The target is a nucleoid-associated protein from Bacteroidota.

Target sequence: MFGNLMGKLQEVQQKAEEAKALLAAGRFEGKSADGRVLAIVDGNSRLIDIIIDPSCLSGNADDIQSLVKEAVVGAQQEASAAQAETMKNAAKSFLPGFPG

Starting nanobody, numbered sequentially along the chain: QVQLQESGGGLVQAGGSLRLSCAGSGRTDSIFIMAWFRQAPGKEREFVSSIQRSGSREVYRDSVKGRFTIARDNAANAVYLQMNSLKPEDTAVYYCAAHDLAVFFTYWGQGTQVTVSS

Predicted complex (target, then binder):
């Protein structure tokens, strides 16, 4: 008898946890349009850091909130774009000459 | 279907340098992140450094920042770890890892021993 299904499922689960851990080592940045707020997310799109230029602190809360949101969304978009680019290049390897 | 092979480990005196290499073979086009991990006897495996396929974003554990440098050569399917100013606490087996997005899978090398004597 070859290996059981439970052993194979546990192996897949362990490999998934390893992949999540490695993705957590990735770093992707986004900036507000004026460059005063920087956000950093990991490869699982989890927020790692927000860096706010002190000049933002003279503004009102709505302005700061808008800049932070812009930076965070940008960082998450950068992570997604990097993953999509990797998959696009991998797809070219499987389907050479595929009309685009 | 990715195979990883580390090299460049060895014995070095504290303050010395080593350059680790990790050569990848097989289908590497869907590899998203490559990284170095290390494991000292009796300790959990810990993250050391990573580099993304885009090539410019390098990440380091705090204890190696400024001493270790990671670089990736996509054409050679390789990643390197330059380790300067080595300390006895850097003694460990160093593993290369690669995450493949197409199959959502992490490949590991066999490891290379780094020993830093005081």
């Amino acid at each position: 008898m070859f290996g059981n299904l439970m052993g194979k499922l546990q192996e897949v689960q362990q490999k998934a946890e390893e992949a999540k851990a490695l993705l957590a080592a990735g770093r992707f940045e986004g900036k507000s349009a004026d460059g005063r707020v920087l956000a950093i997310v990991d490869g699982n799109s989890r927020l790692i850091d927000i860096i706010i230029d002190p000049s933002c602190l003279s503004g009102n809360a709505d302005d700061i909130q808008s800049l932070v949101k812009e930076a965070v969304v940008g960082a998450q978009q950068e992570a997604s774009a990097a993953q999509a680019e990797t998959m696009k290049n991998a797809a070219k390897s499987f389907l050479p000459g595929f009309p685009g | 279907q990715v195979q990883l092979q580390e090299s460049g480990g060895g014995l070095v005196q504290a303050g010395g340098s080593l350059r680790l290499s990790c050569a990848g073979s097989g289908r590497t086009d869907s590899i998203f992140i490559m990284a170095w991990f290390r494991q000292a006897p009796g300790k959990e495996r810990e993250f050391v450094s990573s580099i993304q396929r885009s090539g410019s974003r390098e990440v380091y554990r705090d204890s190696v920042k400024g001493r270790f440098t990671i670089a990736r050569d996509n054409a050679a399917n390789a990643v390197y770890l330059q380790m300067n100013s080595l300390k006895p606490e850097d003694t460990a087996v160093y593993y290369c890892a690669a995450h493949d997005l197409a199959v959502f899978f992490t490949y590991w090398g066999q490891g290379t021993q780094v020993t830093v004597s005081s």

All structures and binding outcomes described here are computed predictions, not measurements.

In the first trial, the D29V variant was predicted to bind worse than the starting nanobody. The mutation replaced an acidic side chain in CDR1 with a small hydrophobic one. Neither version could be placed reliably on the target, so contacts offered no explanation. The starting sequence remained the template, the best design so far and the basis of the next trial.

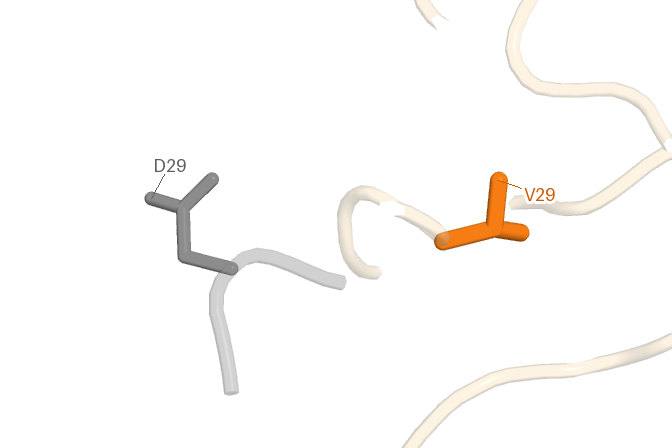
D29V, with the old binder laid onto the new pose and no target residue near enough to draw; close-ups show the old side chain in gray, the new one in orange and target residues in blue. These views use one predicted model apiece and draw its polar contacts as dashes; some don't hold up in repeat predictions, and the text doesn't count them.

The S30T mutation, also in CDR1, compromised predicted affinity for the target. Threonine keeps the hydroxyl of serine and adds a methyl group. The binding position was again uncertain both before and after, leaving the cause unknown, and S30 was retained.

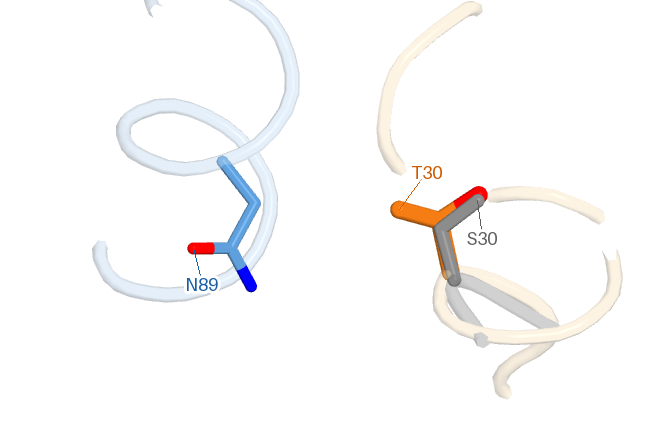
S30T near the target's N89, with the old binder laid onto the new pose.

The binder was next modified through T106A in CDR3, and its predicted affinity rose. Where the template had lacked a dependable pose, the variant had one, with A106 resting against E18 on a target helix. Removing a hydroxyl that was poorly satisfied there may have helped, although there were no earlier contacts to compare. This variant became the template.

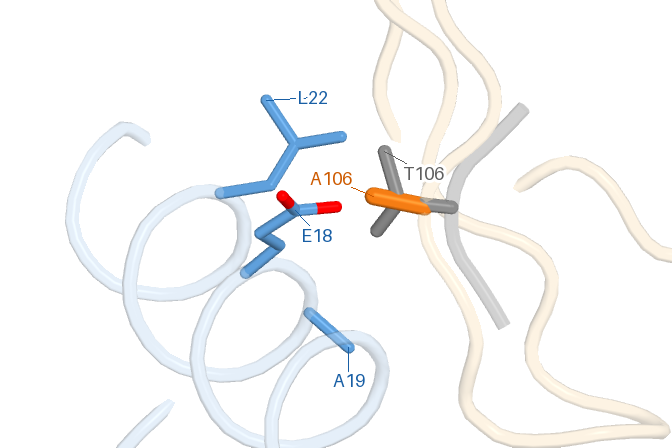
T106A with the target's E18, A19 and L22.

After H99L in CDR3, the computed affinity was higher. Histidine had lain against the target's A19, L22 and L23, and leucine touched the same residues. These form a nonpolar patch, so the likely benefit was covering it with hydrocarbon in place of a polar ring, which is costly to remove from water. The mutation was kept, even though the binder's I33 lost contact with the target's L22 and the binder's S54 with the target's A82.

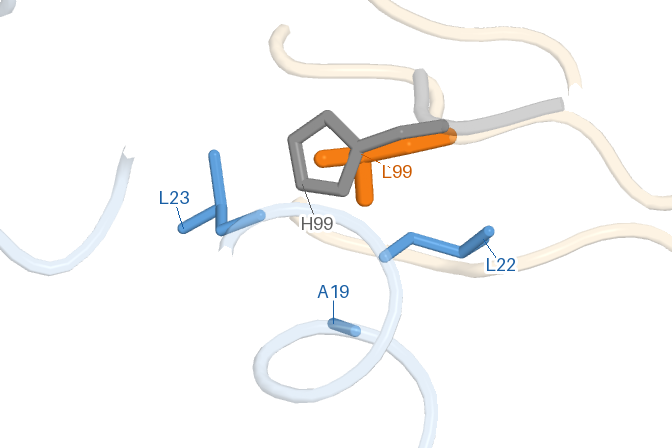
H99L with the target's A19, L22 and L23.

As a result of D29S in CDR1, predicted affinity was neither appreciably gained nor lost. In the template, D29 touched the target's A90 and formed a hydrogen bond with its S93. Serine kept the A90 contact but not the bond, which suggests that the bond was worth little, as is common where water can substitute for a partner. The template kept D29.

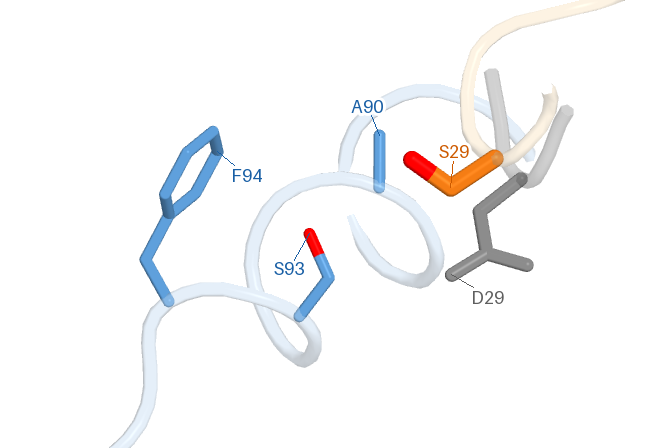
D29S with the target's A90, S93 and F94.

Versus the template, D29R was predicted to bind about equally well. Arginine gave up the contacts with the target's A90 and S93 and reached its C-terminal G100 instead. Tolerance of both a charge reversal and a much longer side chain pointed to a loosely constrained position in this template. The mutation was not adopted.

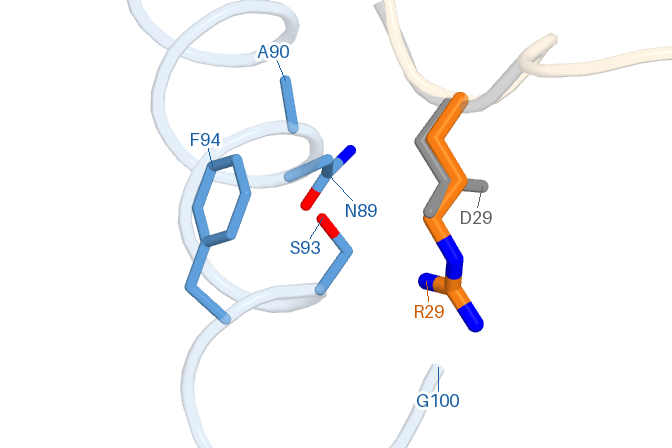
D29R with the target's N89, A90, S93, F94 and G100.

The L101I mutation in CDR3 boosted modelled affinity. Leucine had contacted Q83, T86 and M87 on a second target helix, whereas isoleucine contacted only Q83 and T86, so added contact did not account for the gain. Isoleucine is similarly hydrophobic but branches closer to the backbone, which may have improved the fit or steadied the loop. I101 was carried forward.

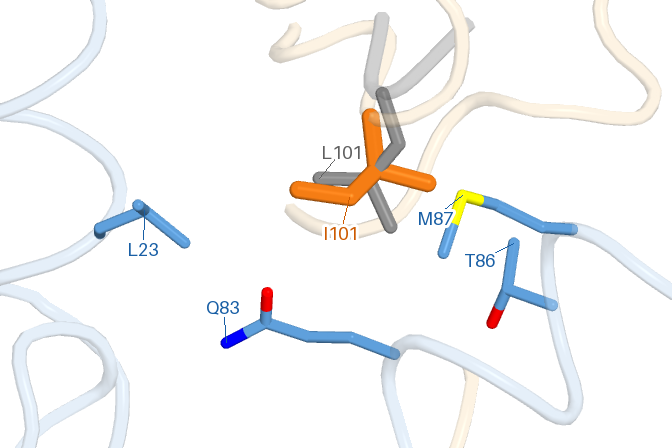
L101I with the target's L23, Q83, T86 and M87.

The same position was then modified through I101N, and predicted affinity fell sharply. Isoleucine had sat against the target's Q83 and T86, but with asparagine the binder no longer had a reliable pose. The amide of asparagine needs hydrogen-bond partners when buried. Since leucine and isoleucine both supported a pose, the site appeared to need a nonpolar side chain, and I101 stayed.

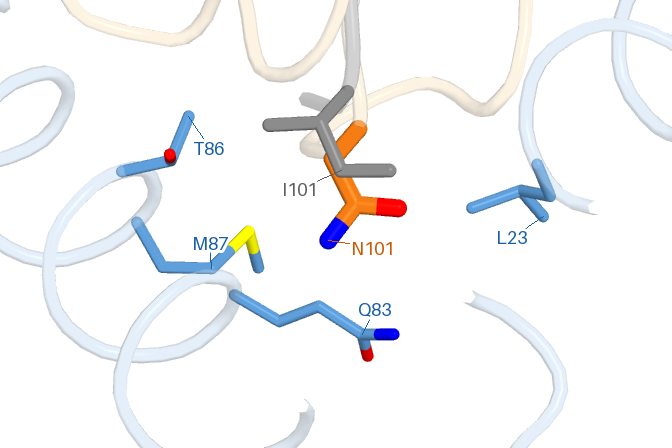
I101N with the target's L23, Q83, T86 and M87.

After I33F in CDR1, the predicted affinity was much lower. I33 had only grazed the target's L22, L23 and G26, and the phenylalanine variant could not be placed with any certainty. A light contact need not mean spare room: the rigid ring may have crowded the target or the binder's own loops. The mutation was discarded.

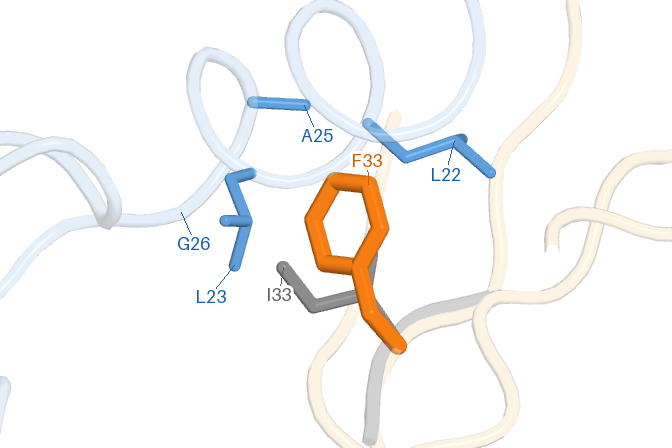
I33F with the target's L22, L23, A25 and G26, the variant laid onto the earlier design's pose.

As a result of I31L in CDR1, some computed affinity was lost. Isoleucine had brushed the target's T86, while leucine made no lasting contact with the target. Nearby, the binder's I33 settled against the target's L23. These small shifts did not clearly explain the decline, though altered branching might have changed the shape of the loop. I31 was retained.

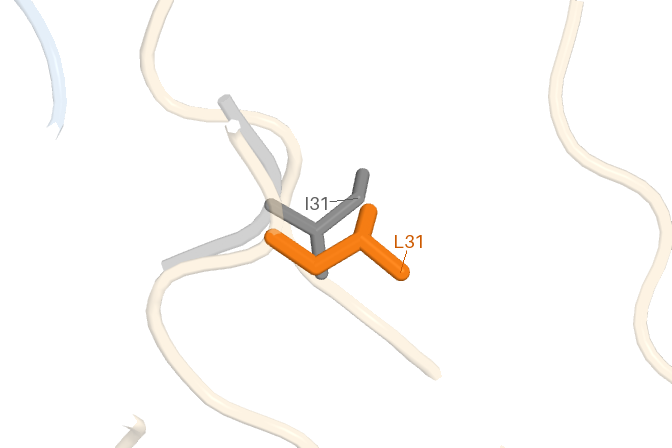
I31L, with no target residue near enough to draw.

Versus the template, F105I in CDR3 was expected to bind about as well. The phenylalanine ring had lain against the target's K15, and isoleucine had no consistent contact with the target. An aromatic ring can interact favorably with lysine, but this pairing seemed to contribute little. With no gain on offer, the template was unchanged.

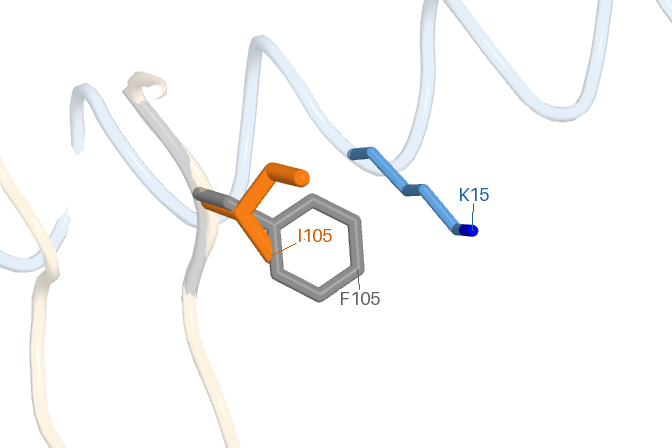
F105I with the target's K15.

The F32N mutation in CDR1 severely compromised predicted affinity. F32 had touched the target's L23 on one helix, F28 on a strand, and A82, Q83 and T86 on the other helix. With asparagine, no dependable pose remained. The ring probably served as a hydrophobic anchor where these elements meet, a role that a smaller, polar side chain could not fill. F32 stayed.

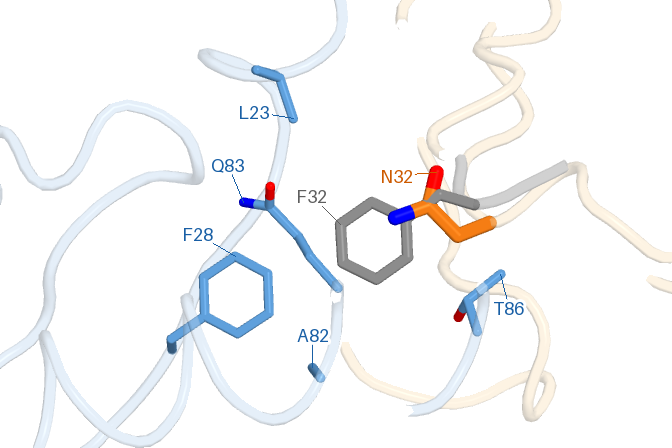
F32N with the target's L23, F28, A82, Q83 and T86, the variant laid onto the earlier design's pose.

The base of CDR3 was modified through A97V, and modelled affinity fell steeply. Both alanine and valine touched the target's L22, but contacts changed elsewhere. The binder's Q52, R57 and I101 stopped resting against the target's G26, R27 and Q83, respectively, while the binder's I33 gained contact with the target's L23. The extra bulk may have acted as a wedge, shifting the binder enough to loosen distant contacts. The template kept A97.

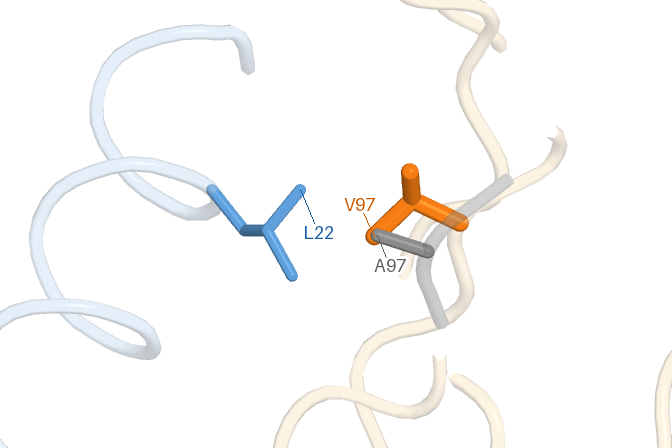
A97V with the target's L22.

After S50F in CDR2, the computed affinity was far lower. The serine had formed a hydrogen bond with the backbone of the target's A25, and the variant had no trustworthy pose. Phenylalanine both removes the hydroxyl and demands much more space, so the lost bond, crowding or both could have been responsible. The mutation was rejected.

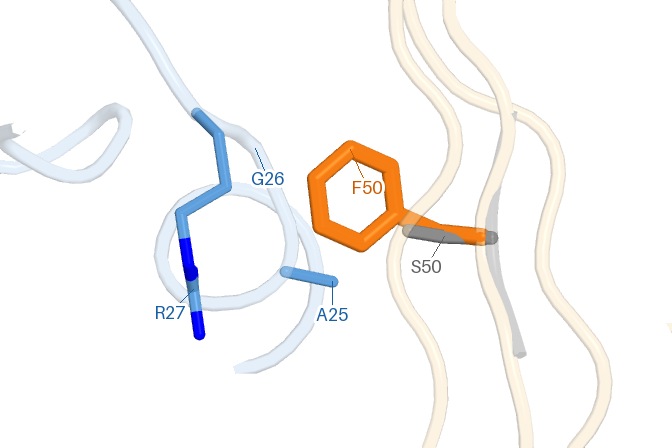
S50F with the target's A25, G26 and R27, the variant laid onto the earlier design's pose.

As a result of G55P in CDR2, predicted affinity was gained. Glycine had made no stable contact, whereas the proline ring rested against the target's F28 and E78. The binder's R57 also gained a salt bridge with the target's E78, and the binder's I33 met the target's L23, although the binder's Q52 left the target's G26. Proline plausibly helped by adding nonpolar surface and by stiffening the loop in a shape suited to the target. This variant became the template.

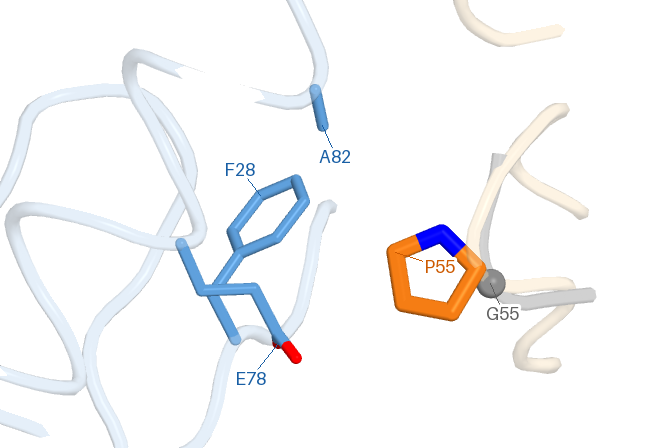
G55P with the target's F28, E78 and A82.

Versus the new template, F105L in CDR3 was predicted to bind about equally well. Leucine preserved the contact with the target's K15, but the neighboring A106 lost its backbone hydrogen bond to that lysine. Together with the isoleucine trial, this suggested that position 105 did not need an aromatic ring. F105 was left in place.

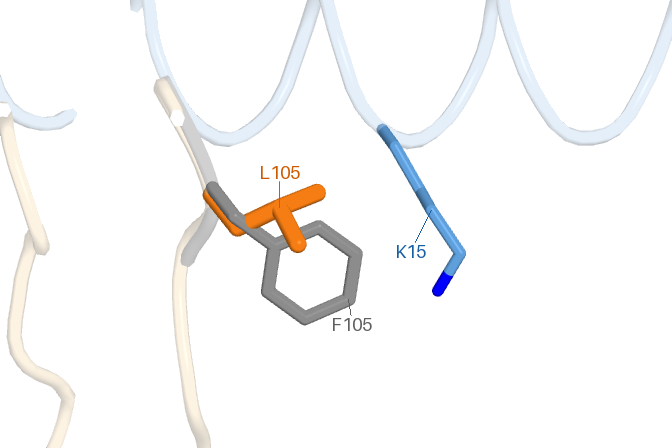
F105L with the target's K15.

The A106V mutation in CDR3 spared predicted affinity, leaving it roughly unchanged. Alanine had touched the target's E18 and made the backbone hydrogen bond to K15. Valine lacked that bond but reached A19 and L22 as well as E18. The binder's R27, I33 and I101 gained contacts with the target's F94, L22 and L23, respectively, while the binder's A97 lost its contact with L22. These changes may have cancelled out. Because valine resembles threonine in shape, the original T106 was perhaps hindered more by its hydroxyl than by its size, though the templates differed. A106 was retained.

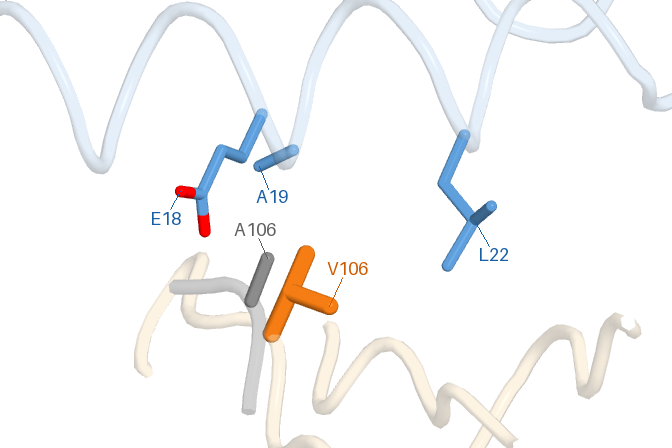
A106V with the target's E18, A19 and L22.

The binder's CDR1 was modified through R27H, and modelled affinity held about steady. The arginine had only skimmed the target's A90, S93 and F94, and histidine made no persistent contact. Such glancing contacts at the rim of the interface apparently mattered little. The template stayed as it was.

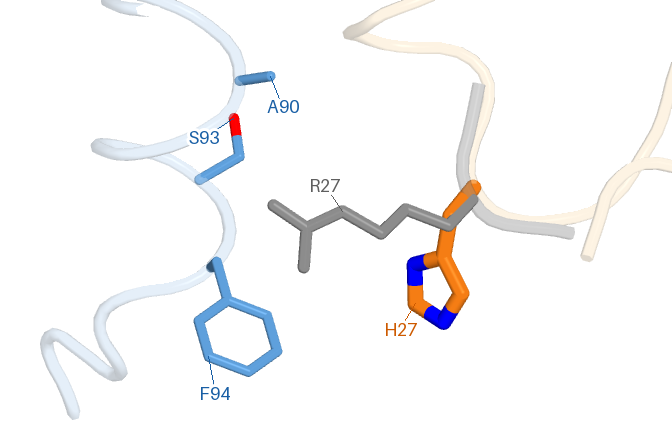
The binder's R27H with the target's A90, S93 and F94.

After V59K in CDR2, the predicted affinity was much lower. Valine had rested against the target's R27. Lysine touched that residue and A25, but brought its own positive charge close to the arginine's, and the binder's S50 lost its hydrogen bond to the A25 backbone. Charge repulsion and the lost bond probably outweighed new contacts from the binder's R27 and I101 to the target's F94 and L23, respectively. V59 was kept.

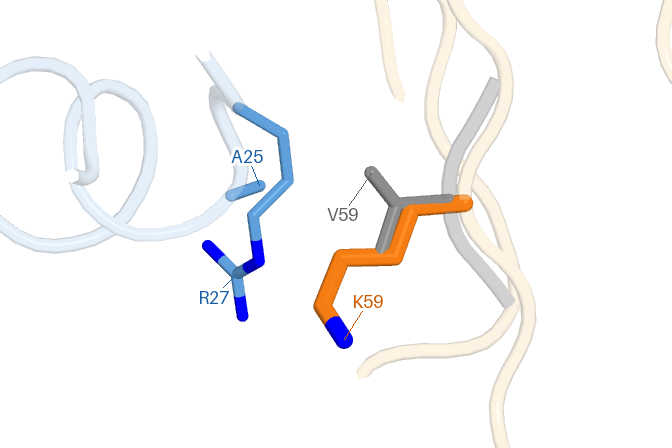
V59K with the target's A25 and R27.

The best design overall carried G55P, H99L, L101I and T106A. It was predicted to bind far better than the starting nanobody, and its modelled interface was moderately confident.

Final sequence: QVQLQESGGGLVQAGGSLRLSCAGSGRTDSIFIMAWFRQAPGKEREFVSSIQRSPSREVYRDSVKGRFTIARDNAANAVYLQMNSLKPEDTAVYYCAALDIAVFFAYWGQGTQVTVSS

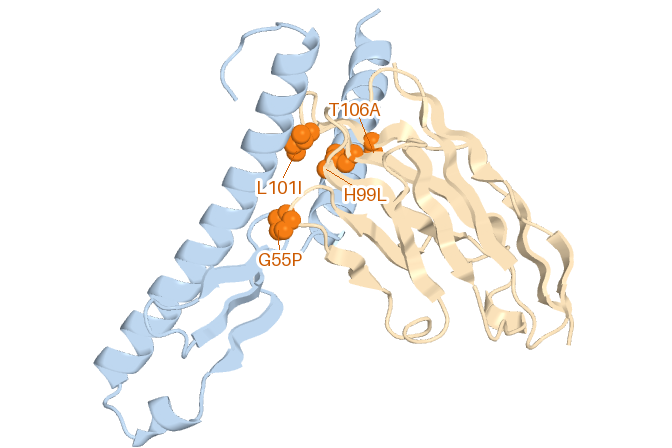
The final complex, with the target in pale blue, the binder in pale orange and the side chains that differ from the start as orange spheres.

For this target, the predictions favor a well-fitted hydrophobic core against the two helices. Leucine at binder position 99 covered the target's A19, L22 and L23, while the aromatic F32 spanned its L23, F28, A82, Q83 and T86. Position 101 was best served by isoleucine, which in the final model touched the target's Q83, T86 and M87. Position 106, beside the target's E18, suited a small nonpolar residue, either alanine or valine. The binder's F37, F47, F104 and W108 also met the helix running from K15 to A25, but their importance was not tested.

Along the target's adjoining loop and strand, the predictions favor a firm CDR2 with complementary polar groups. That meant proline at binder position 55 against the target's F28 and E78, a small hydrogen-bonding serine at 50 facing the A25 backbone, and an uncharged valine at 59 beside the target's R27. In the final model, the binder's Q52 and R57 formed hydrogen bonds with the backbone of that arginine, and R57 made salt bridges with the target's E29 and E78, though neither binder residue was varied.

Binder positions 27, 29 and 105 tolerated the substitutions tried once a pose was established, but offered no predicted gain. The predictions argue against polar replacements at binder positions 32 and 101, added bulk at 33, 50 and 97, leucine in place of I31, and a positive charge at 59 next to the target's R27.